The starting design, a 79-residue minibinder, sat against a GNAT family N-acetyltransferase from the Terrabacteria group, with its first and third helices forming the interface.

Target sequence: MVTLRALSPDDAPALARVYSGASTRHTTGKPLTLDQAHDKIRTALARAAETPRAQWSWGILTDDELIGLIALRRRAPSMGTISYILREDSWDNGYATLAADQVVSIAFTTAGLNRLEAMHHPDNPASGRVLIKAGFTRVGTSDRHTDDGTTVPYQTYALQKP

Starting sequence: MNAKYLNDEEKVKFIARVLRRRLNTVRPEMEYKGYPFRELFDYLFKKFLEKLEKGELKDMTQEEIFYKVASEVDEVLGM

Co-folded model of the target and the binder:
Amino acid sequence: MVTLRALSPDDAPALARVYSGASTRHTTGKPLTLDQAHDKIRTALARAAETPRAQWSWGILTDDELIGLIALRRRAPSMGTISYILREDSWDNGYATLAADQVVSIAFTTAGLNRLEAMHHPDNPASGRVLIKAGFTRVGTSDRHTDDGTTVPYQTYALQKP
Amino acid sequence: MNAKYLNDEEKVKFIARVLRRRLNTVRPEMEYKGYPFRELFDYLFKKFLEKLEKGELKDMTQEEIFYKVASEVDEVLGM
């Protein structure tokens, strides 16, 4: 069972643990400090309070333990993107797919979106499998410039509201 | 109760306001990436002025412009 809930400042230590180890390879590139985890939560809460709202962020929990973060970002009036990260020791349990399924449902109902998009680094095919299980279809690539100056062809996926 | 549209002068002022507000929400991330507020603001503002000149913001509502500005801030910061 995976539960999604809003972040609180008390989640910062657990969130810093999510952003450690291999989970950071294609995200931050290095572990977050506790202060950086607090800052990430503060940003998420500030954006949740905006009008119009363009970002939803949830902690991903199992047995009341925060093991990840999943976000929905509105990019246009009826289109948004999802992204997620899981703590490395929680991989390969289907948790990402369960979280994605819940966010897809929220996106097409409460958020009023008609289309979702997502992407992953080409060296992270496990993320592609999660997206396919959540109903996304691979649609191409999108070049992204990384902090080290290289260009990476991220794999792109889309899902239309049925 | 319809979508609000802005003329070009109003678009310029709105873009500047949204950029300033959005960049303030991510000041720690900007510092982490080594981007001073003024430099990133000027870069993004110039980018949007170019879009306006090219007609890329033509026929957009105020809300659509907000989402586009918000998305561009996220993209430049890798968020």
């Amino acid at each position: 069972m995976v539960t999604l809930r809003a972040l609180s400042p008390d989640d910062a230590p657990a969130l810093a643990r999510v952003y450690s180890g291999a989970s950071t390879r294609h995200t931050t590139g290095k572990p977050l400090t506790l202060d950086q985890a607090h800052d990430k939560i503060r940003t998420a809460l500030a954006r949740a309070a905006e009008t119009p709202r363009a970002q939803w962020s949830w902690g991903i929990l199992t047995d009341d333990e925060l093991i990840g973060l999943i976000a929905l970002r509105r990019r246009a009036p009826s289109m948004g993107t999802i992204s997620y990260i899981l703590r490395e020791d929680s991989w390969d349990n289907g948790y990402a797919t369960l979280a994605a399924d819940q966010v897809v449902s929220i996106a097409f109902t409460t958020a009023g979106l008609n289309r979702l998009e997502a992407m992953h680094h080409p060296d992270n095919p496990a993320s592609g499998r999660v997206l396919i299980k959540a109903g996304f279809t691979r649609v191409g690539t999108s070049d992204r410039h990384t902090d080290d100056g290289t260009t990476v062809p991220y794999q792109t996926y889309a899902l239309q509201k049925p | 109760m319809n979508a609000k549209y802005l003329n070009d002068e109003e678009k310029v002022k709105f873009i500047a306001r949204v950029l300033r507000r959005r960049l303030n929400t991510v000041r720690p991330e900007m510092e982490y990436k080594g981007y001073p507020f003024r430099e990133l603001f000027d870069y993004l503002f110039k980018k949007f002025l170019e879009k306006l000149e090219k007609g890329e913001l033509k026929d957009m509502t105020q809300e659509e412009i907000f989402y586009k500005v918000a998305s561009e801030v996220d993209e430049v910061l890798g968020m």

Binder helix 1 followed a target helix, placing Arg22, Thr25, Pro28, Glu29 and Tyr32 along the stretch from target Gln36 to Glu50. Helix 3 met the target's Pro52 loop and the segment from Arg73 to Pro77. All structures here were predicted, and every binding outcome was computed from their interfaces rather than measured.

The first design, D74A+M79G, removed an aspartate that formed salt bridges with target Arg47, Arg73 and Arg75, and a methionine that grazed the same cluster. With these edits, the complex was predicted to form far less readily. No reliable pose emerged, plausibly because the arginines had lost their countercharge, although the glycine may have contributed.

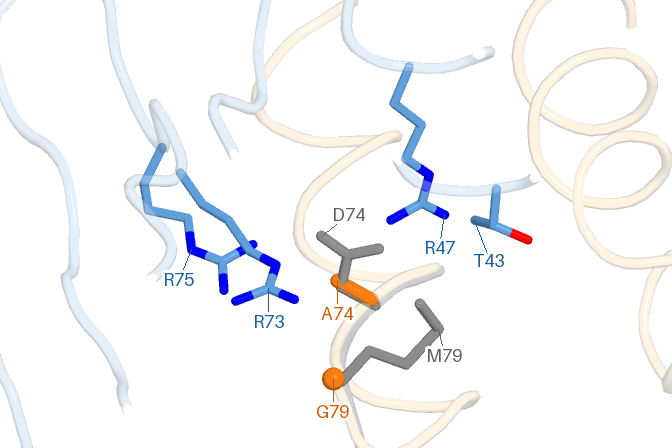
D74A+M79G beside target Arg47, Arg73 and Arg75, with old side chains gray, new ones orange and target residues blue. Throughout, dashed lines are the polar contacts of just the one model drawn; the description keeps to bonds found in a majority of the models.

E75Y+M79F put aromatic rings in place of binder Glu75, which had no steady contact, and the loosely engaged Met79. Modelled with the target, this design was seemingly a stronger binder, and both edits were carried forward. Phe79 packed against target Arg73 and made a backbone hydrogen bond to Arg75, while Tyr75 only brushed the surface. Rings suit the flat ends of arginines, and losing an acid near target Asp143 may also have helped.

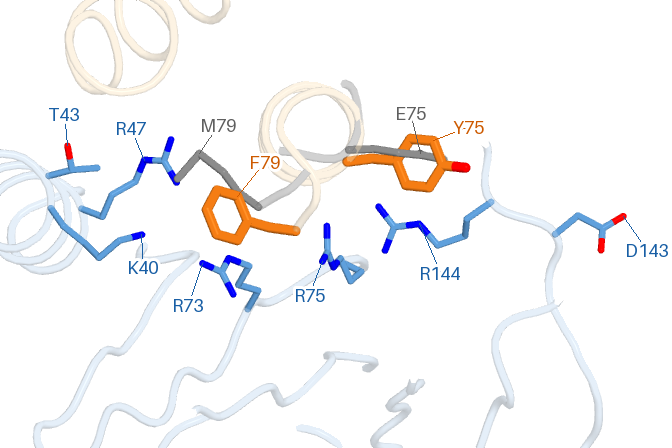
E75Y+M79F with target Arg73, Arg75, Asp143 and Arg144.

V26R+Y67K replaced a valine lightly touching target Thr43 and Arg47, and a tyrosine that lay against Pro52, Ala76 and Pro77 and hydrogen-bonded to Arg74. The model estimated that the pair greatly diminished binding. The binder could not be placed with confidence, probably because it had lost a well-packed ring and gained positive charges facing arginines.

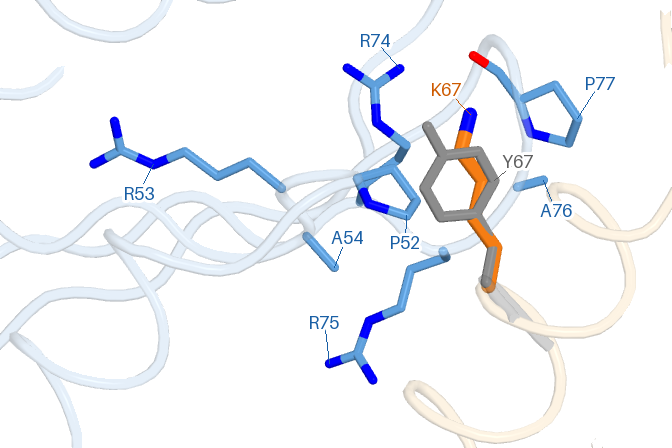
Y67K among target Pro52, Arg74, Ala76 and Pro77.

Y32F+E63D trimmed the hydroxyl from Tyr32, which rested on target Gln36, and shortened Glu63, which rested on target Pro52. These edits were expected to lower affinity sharply. There was no dependable pose, and the earlier contacts did not explain so large an effect from such conservative changes.

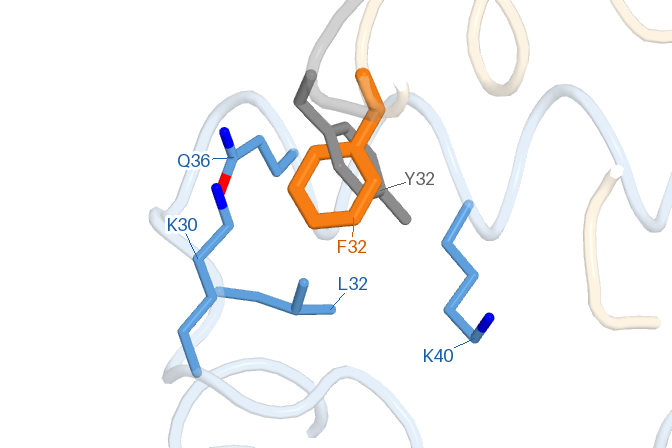
Y32F near target Lys30, Leu32 and Gln36.

E63D+S71H again shortened Glu63 and also replaced Ser71, which touched target Arg75 and shared a backbone hydrogen bond with it. Against the best design so far, this one was predicted to bind far more weakly. Its pose was uncertain. Histidine may have fitted poorly beside Arg75, but E63D, shared with the preceding design, was also suspect.

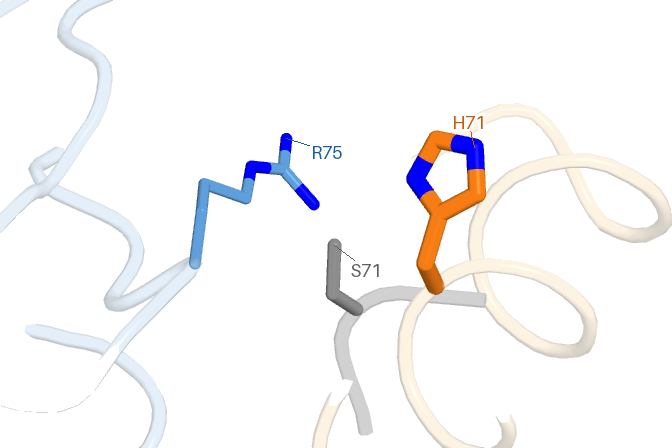
S71H beside target Arg75.

R22F+F66Y replaced an arginine that paired with target Glu50 but lay close to the like-charged Arg47, and added a hydroxyl to the ring on target Pro52. The computed effect was favorable, and both edits were kept. Phe22 packed against Glu50, and Tyr66 gained a hydrogen bond to the Pro52 backbone. Binder Tyr32 also reached target Thr28 and Lys30. Relief of repulsion, the new bond or both probably outweighed the lost salt bridge.

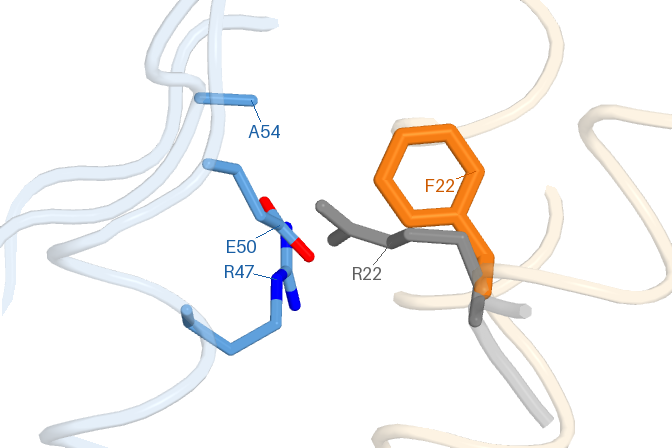
R22F with target Arg47, Glu50 and Ala54.

K33R+F79M changed a lysine just within reach of target Asp147 and returned methionine to the site on target Arg73. The resulting complex was predicted to form less readily. Arg33 formed a salt bridge with Asp147 and binder Met79 kept the phenylalanine's partners, but Gly78 lost its backbone hydrogen bond to target Arg144. A flexible methionine may have anchored the binder's tail less well, though neither edit was tested alone.

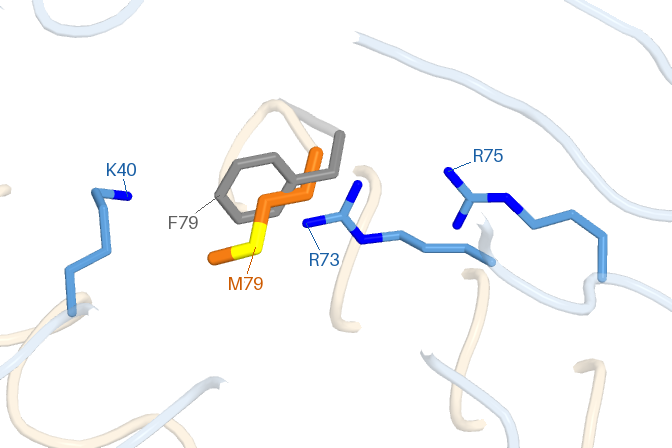
F79M beside target Lys40, Arg73 and Arg75.

T25I+Y32E altered a threonine on target Ala46 and Arg47, and a tyrosine that spanned Thr28, Lys30, Leu32 and Gln36 and hydrogen-bonded to the Lys30 backbone. The modelled design appeared to be a much weaker binder. Ile25 packed broadly, but Glu32 held only Gln36, and backbone bonds to target Arg75 and Arg144 disappeared. The glutamate seemed unable to replace the ring's broad surface, despite hydrogen-bonding to Gln36.

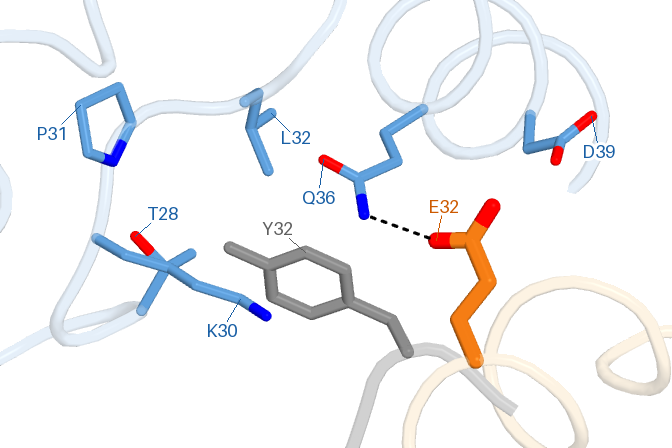
Y32E with target Thr28, Lys30, Leu32 and Gln36.

N2K+A70I changed Asn2, which had no steady partner, and enlarged Ala70, which skimmed target Arg47 and Ala54. By the model's estimate, binding fell steeply. No trustworthy pose was found. Isoleucine may have been hard to accommodate in this sequence context, but the contacts did not settle the cause.

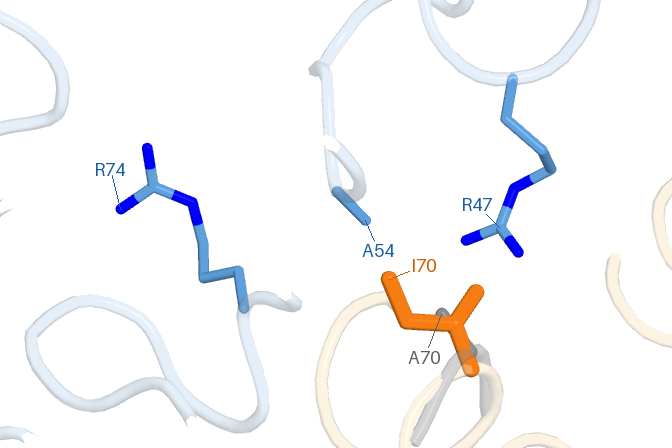
A70I near target Arg47, Ala54 and Arg74.

Y32G+S71T removed the ring lying across the target's Lys30 loop and Gln36, and added a methyl group to the serine on target Arg75. The pair was expected to lower affinity greatly. Gly32 scarcely reached Gln36, and Thr71 touched Arg75 without the backbone hydrogen bond. Glycine offers no side-chain packing and tends to loosen helices, making it a plausible cause.

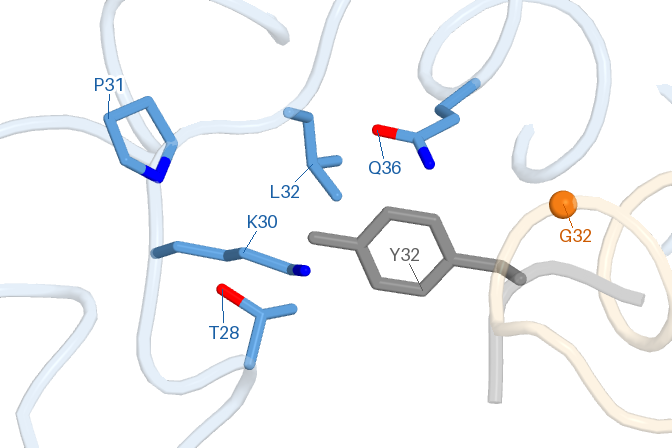
Y32G with target Thr28, Lys30, Leu32 and Gln36.

T25I+E53K revisited the threonine on target Ala46 and Arg47 and reversed a helix 2 charge that had no steady target contact. This design and the best design so far were predicted to bind about equally, so neither edit was kept. Ile25 lay against target Arg47 and Glu50, while Lys53 remained unengaged. The apparent tolerance of isoleucine pointed to Y32E as the likelier problem in T25I+Y32E.

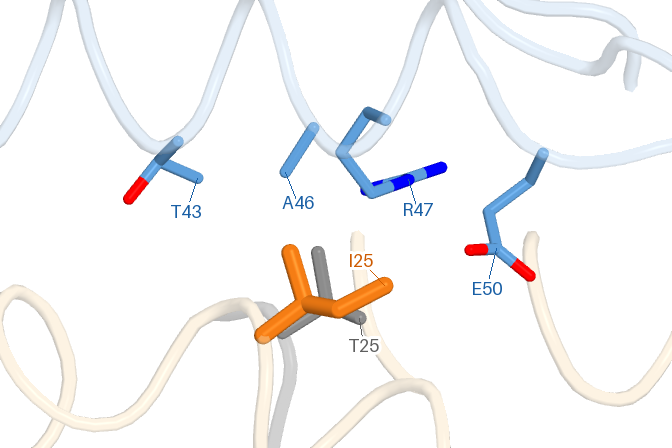
T25I among target Thr43, Ala46, Arg47 and Glu50.

Y67H+D74S changed the tyrosine nestled among target Pro52, Ala54, Arg74, Ala76 and Pro77, and the aspartate that paired with Arg47 and touched Arg73. The computed effect was strongly unfavorable. The binder had no convincing placement, probably because a smaller, more polar ring covered less of the patch and serine could not offset the arginines' charge.

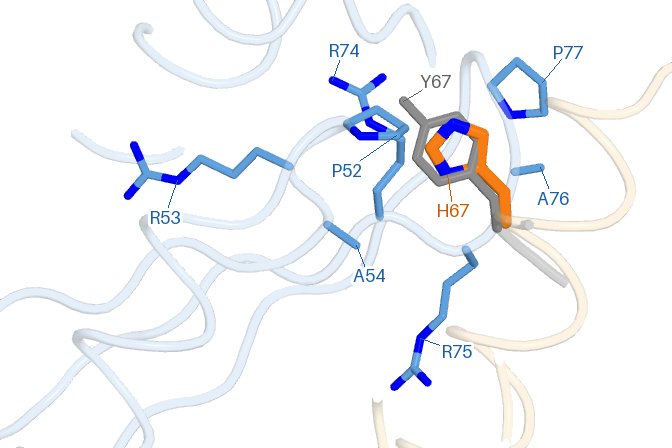
Y67H among target Pro52, Ala54, Arg74 and Pro77.

A70I+S71T combined two earlier edits, at the alanine grazing target Arg47 and Ala54 and the serine bonded to target Arg75. With both in place, the complex was predicted to form more readily, and they were carried forward. Ile70 packed against Ala54 and Thr71 against Arg75, while binder Thr25, Val26 and Glu29 gained packing along the target helix. The larger side chains may have filled spare room and reseated the binder. Each edit had appeared in a much poorer design, so its value seemed to depend on what accompanied it.

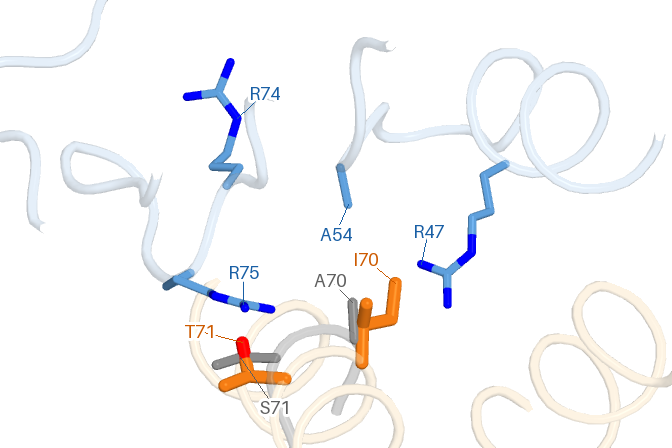
A70I+S71T with target Arg47, Ala54, Arg74 and Arg75.

T71W+F79N enlarged the threonine on target Arg75 and exchanged the ring on target Arg73 for a small amide. In the modelled complex, this was seemingly a far weaker binder. Trp71 additionally reached the target's Met79 and Thr81, but Asn79 lost the backbone bond to Arg75, and binder Glu29 lost its salt bridge with target Arg47. The bulky indole may have shifted the binder, or asparagine may have held the tail poorly.

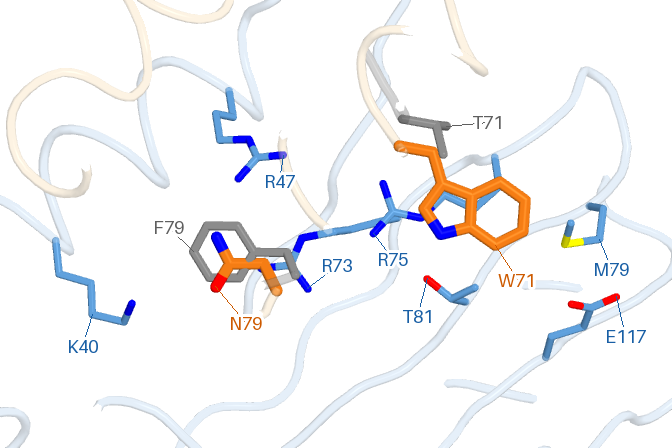
T71W+F79N with target Arg73, Arg75, Met79 and Thr81.

P28V+Y32E replaced the proline on target Asp39 and the tyrosine on target Lys30, Leu32 and Gln36. The model estimated that these edits diminished binding. Val28 only grazed target Arg42, and Glu32 sat near the like-charged Asp39. Lost packing and repulsion were the likely costs, in keeping with the decline of every other design lacking Tyr32.

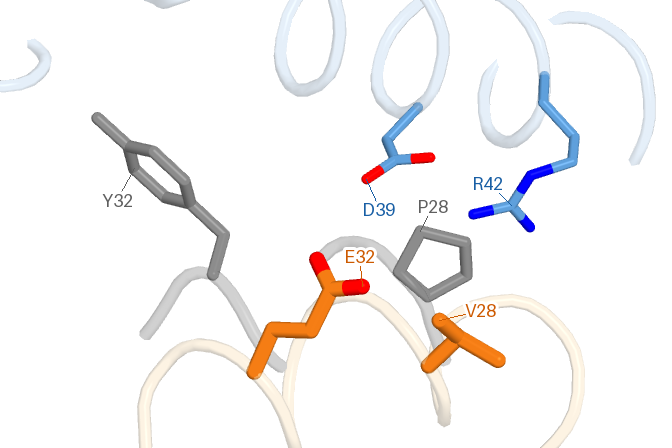
P28V+Y32E near target Asp39 and Arg42.

Y67D+D74Y swapped the ring covering target Ala54 and Arg74 through Pro77 with the acid bridging target Arg47 and Arg75. The exchange was expected to lower affinity severely. No reliable pose remained. Since composition was unchanged, placement probably mattered, with the ring suited to the proline and alanine patch and the acid to the arginines.

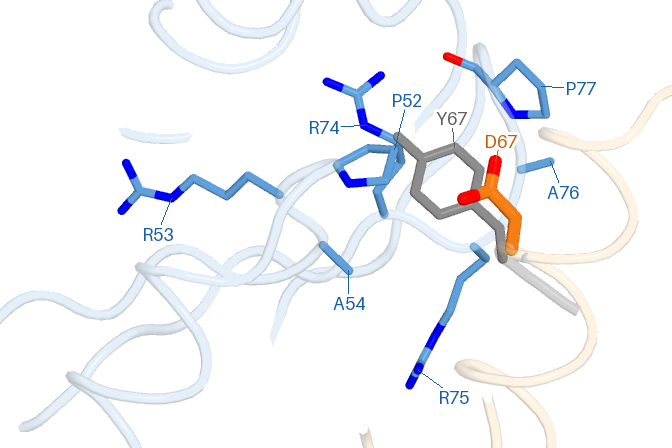
Y67D among target Ala54, Arg74, Ala76 and Pro77.

K68R+L77E changed two marginal contacts, binder Lys68 near target Arg75 and binder Leu77 near target Arg47. Compared with the best design so far, this one was predicted to bind far more weakly. Its pose was unresolved, and the slight original contacts did not explain the drop. Leucine may have supported the binder's own fold in a way glutamate could not.

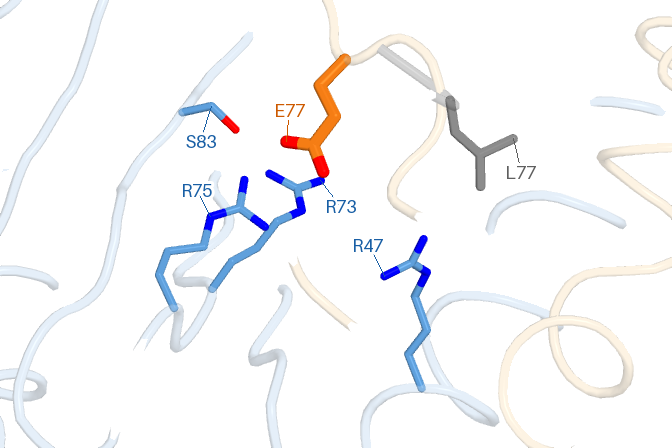
L77E near target Arg47, Arg73 and Arg75.

The best design overall carried R22F+F66Y+A70I+S71T+E75Y+M79F. It was predicted to bind far better than the starting design, with a confidently modelled interface.

Final sequence: MNAKYLNDEEKVKFIARVLRRFLNTVRPEMEYKGYPFRELFDYLFKKFLEKLEKGELKDMTQEEIYYKVITEVDYVLGF

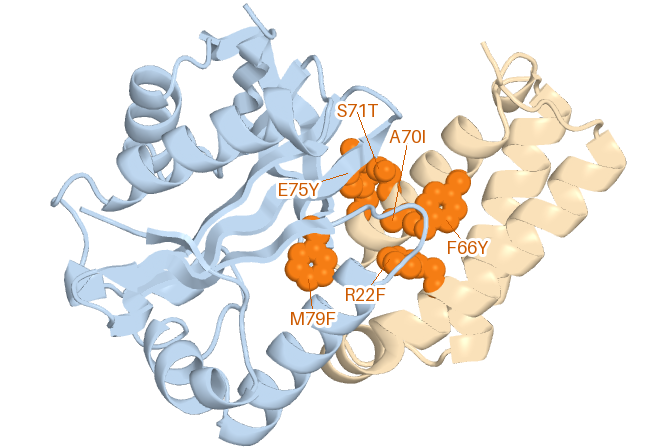
The whole final complex, with the target pale blue, the binder pale orange and side chains that differ from the start as orange spheres.

Overall, the predictions favored a binder that met this arginine-rich surface with aromatic packing and a few well-placed acids. On helix 3, they favored Tyr67 against target Ala54 and Arg74 through Pro77, Tyr66 bonded to the target's Pro52 backbone, and Asp74 paired with target Arg47 and Arg75. The branched Ile70 and Thr71 were favored together, and the tail did best with Phe79 on target Arg73, introduced alongside Tyr75. On helix 1, the preferred arrangement had an uncharged ring at position 22 against target Glu50, Glu29 paired with target Arg47, and Tyr32 across target Lys30, Leu32 and Gln36, while position 25 appeared to accept threonine or isoleucine.

The predictions disfavored designs that replaced binder Tyr32, Tyr67 or Asp74, shortened Glu63, put a ring at position 71 or an acid at position 77, or added positive charge facing the target's arginines. Because every design carried paired edits, these preferences were better supported as combinations than as rules for single residues.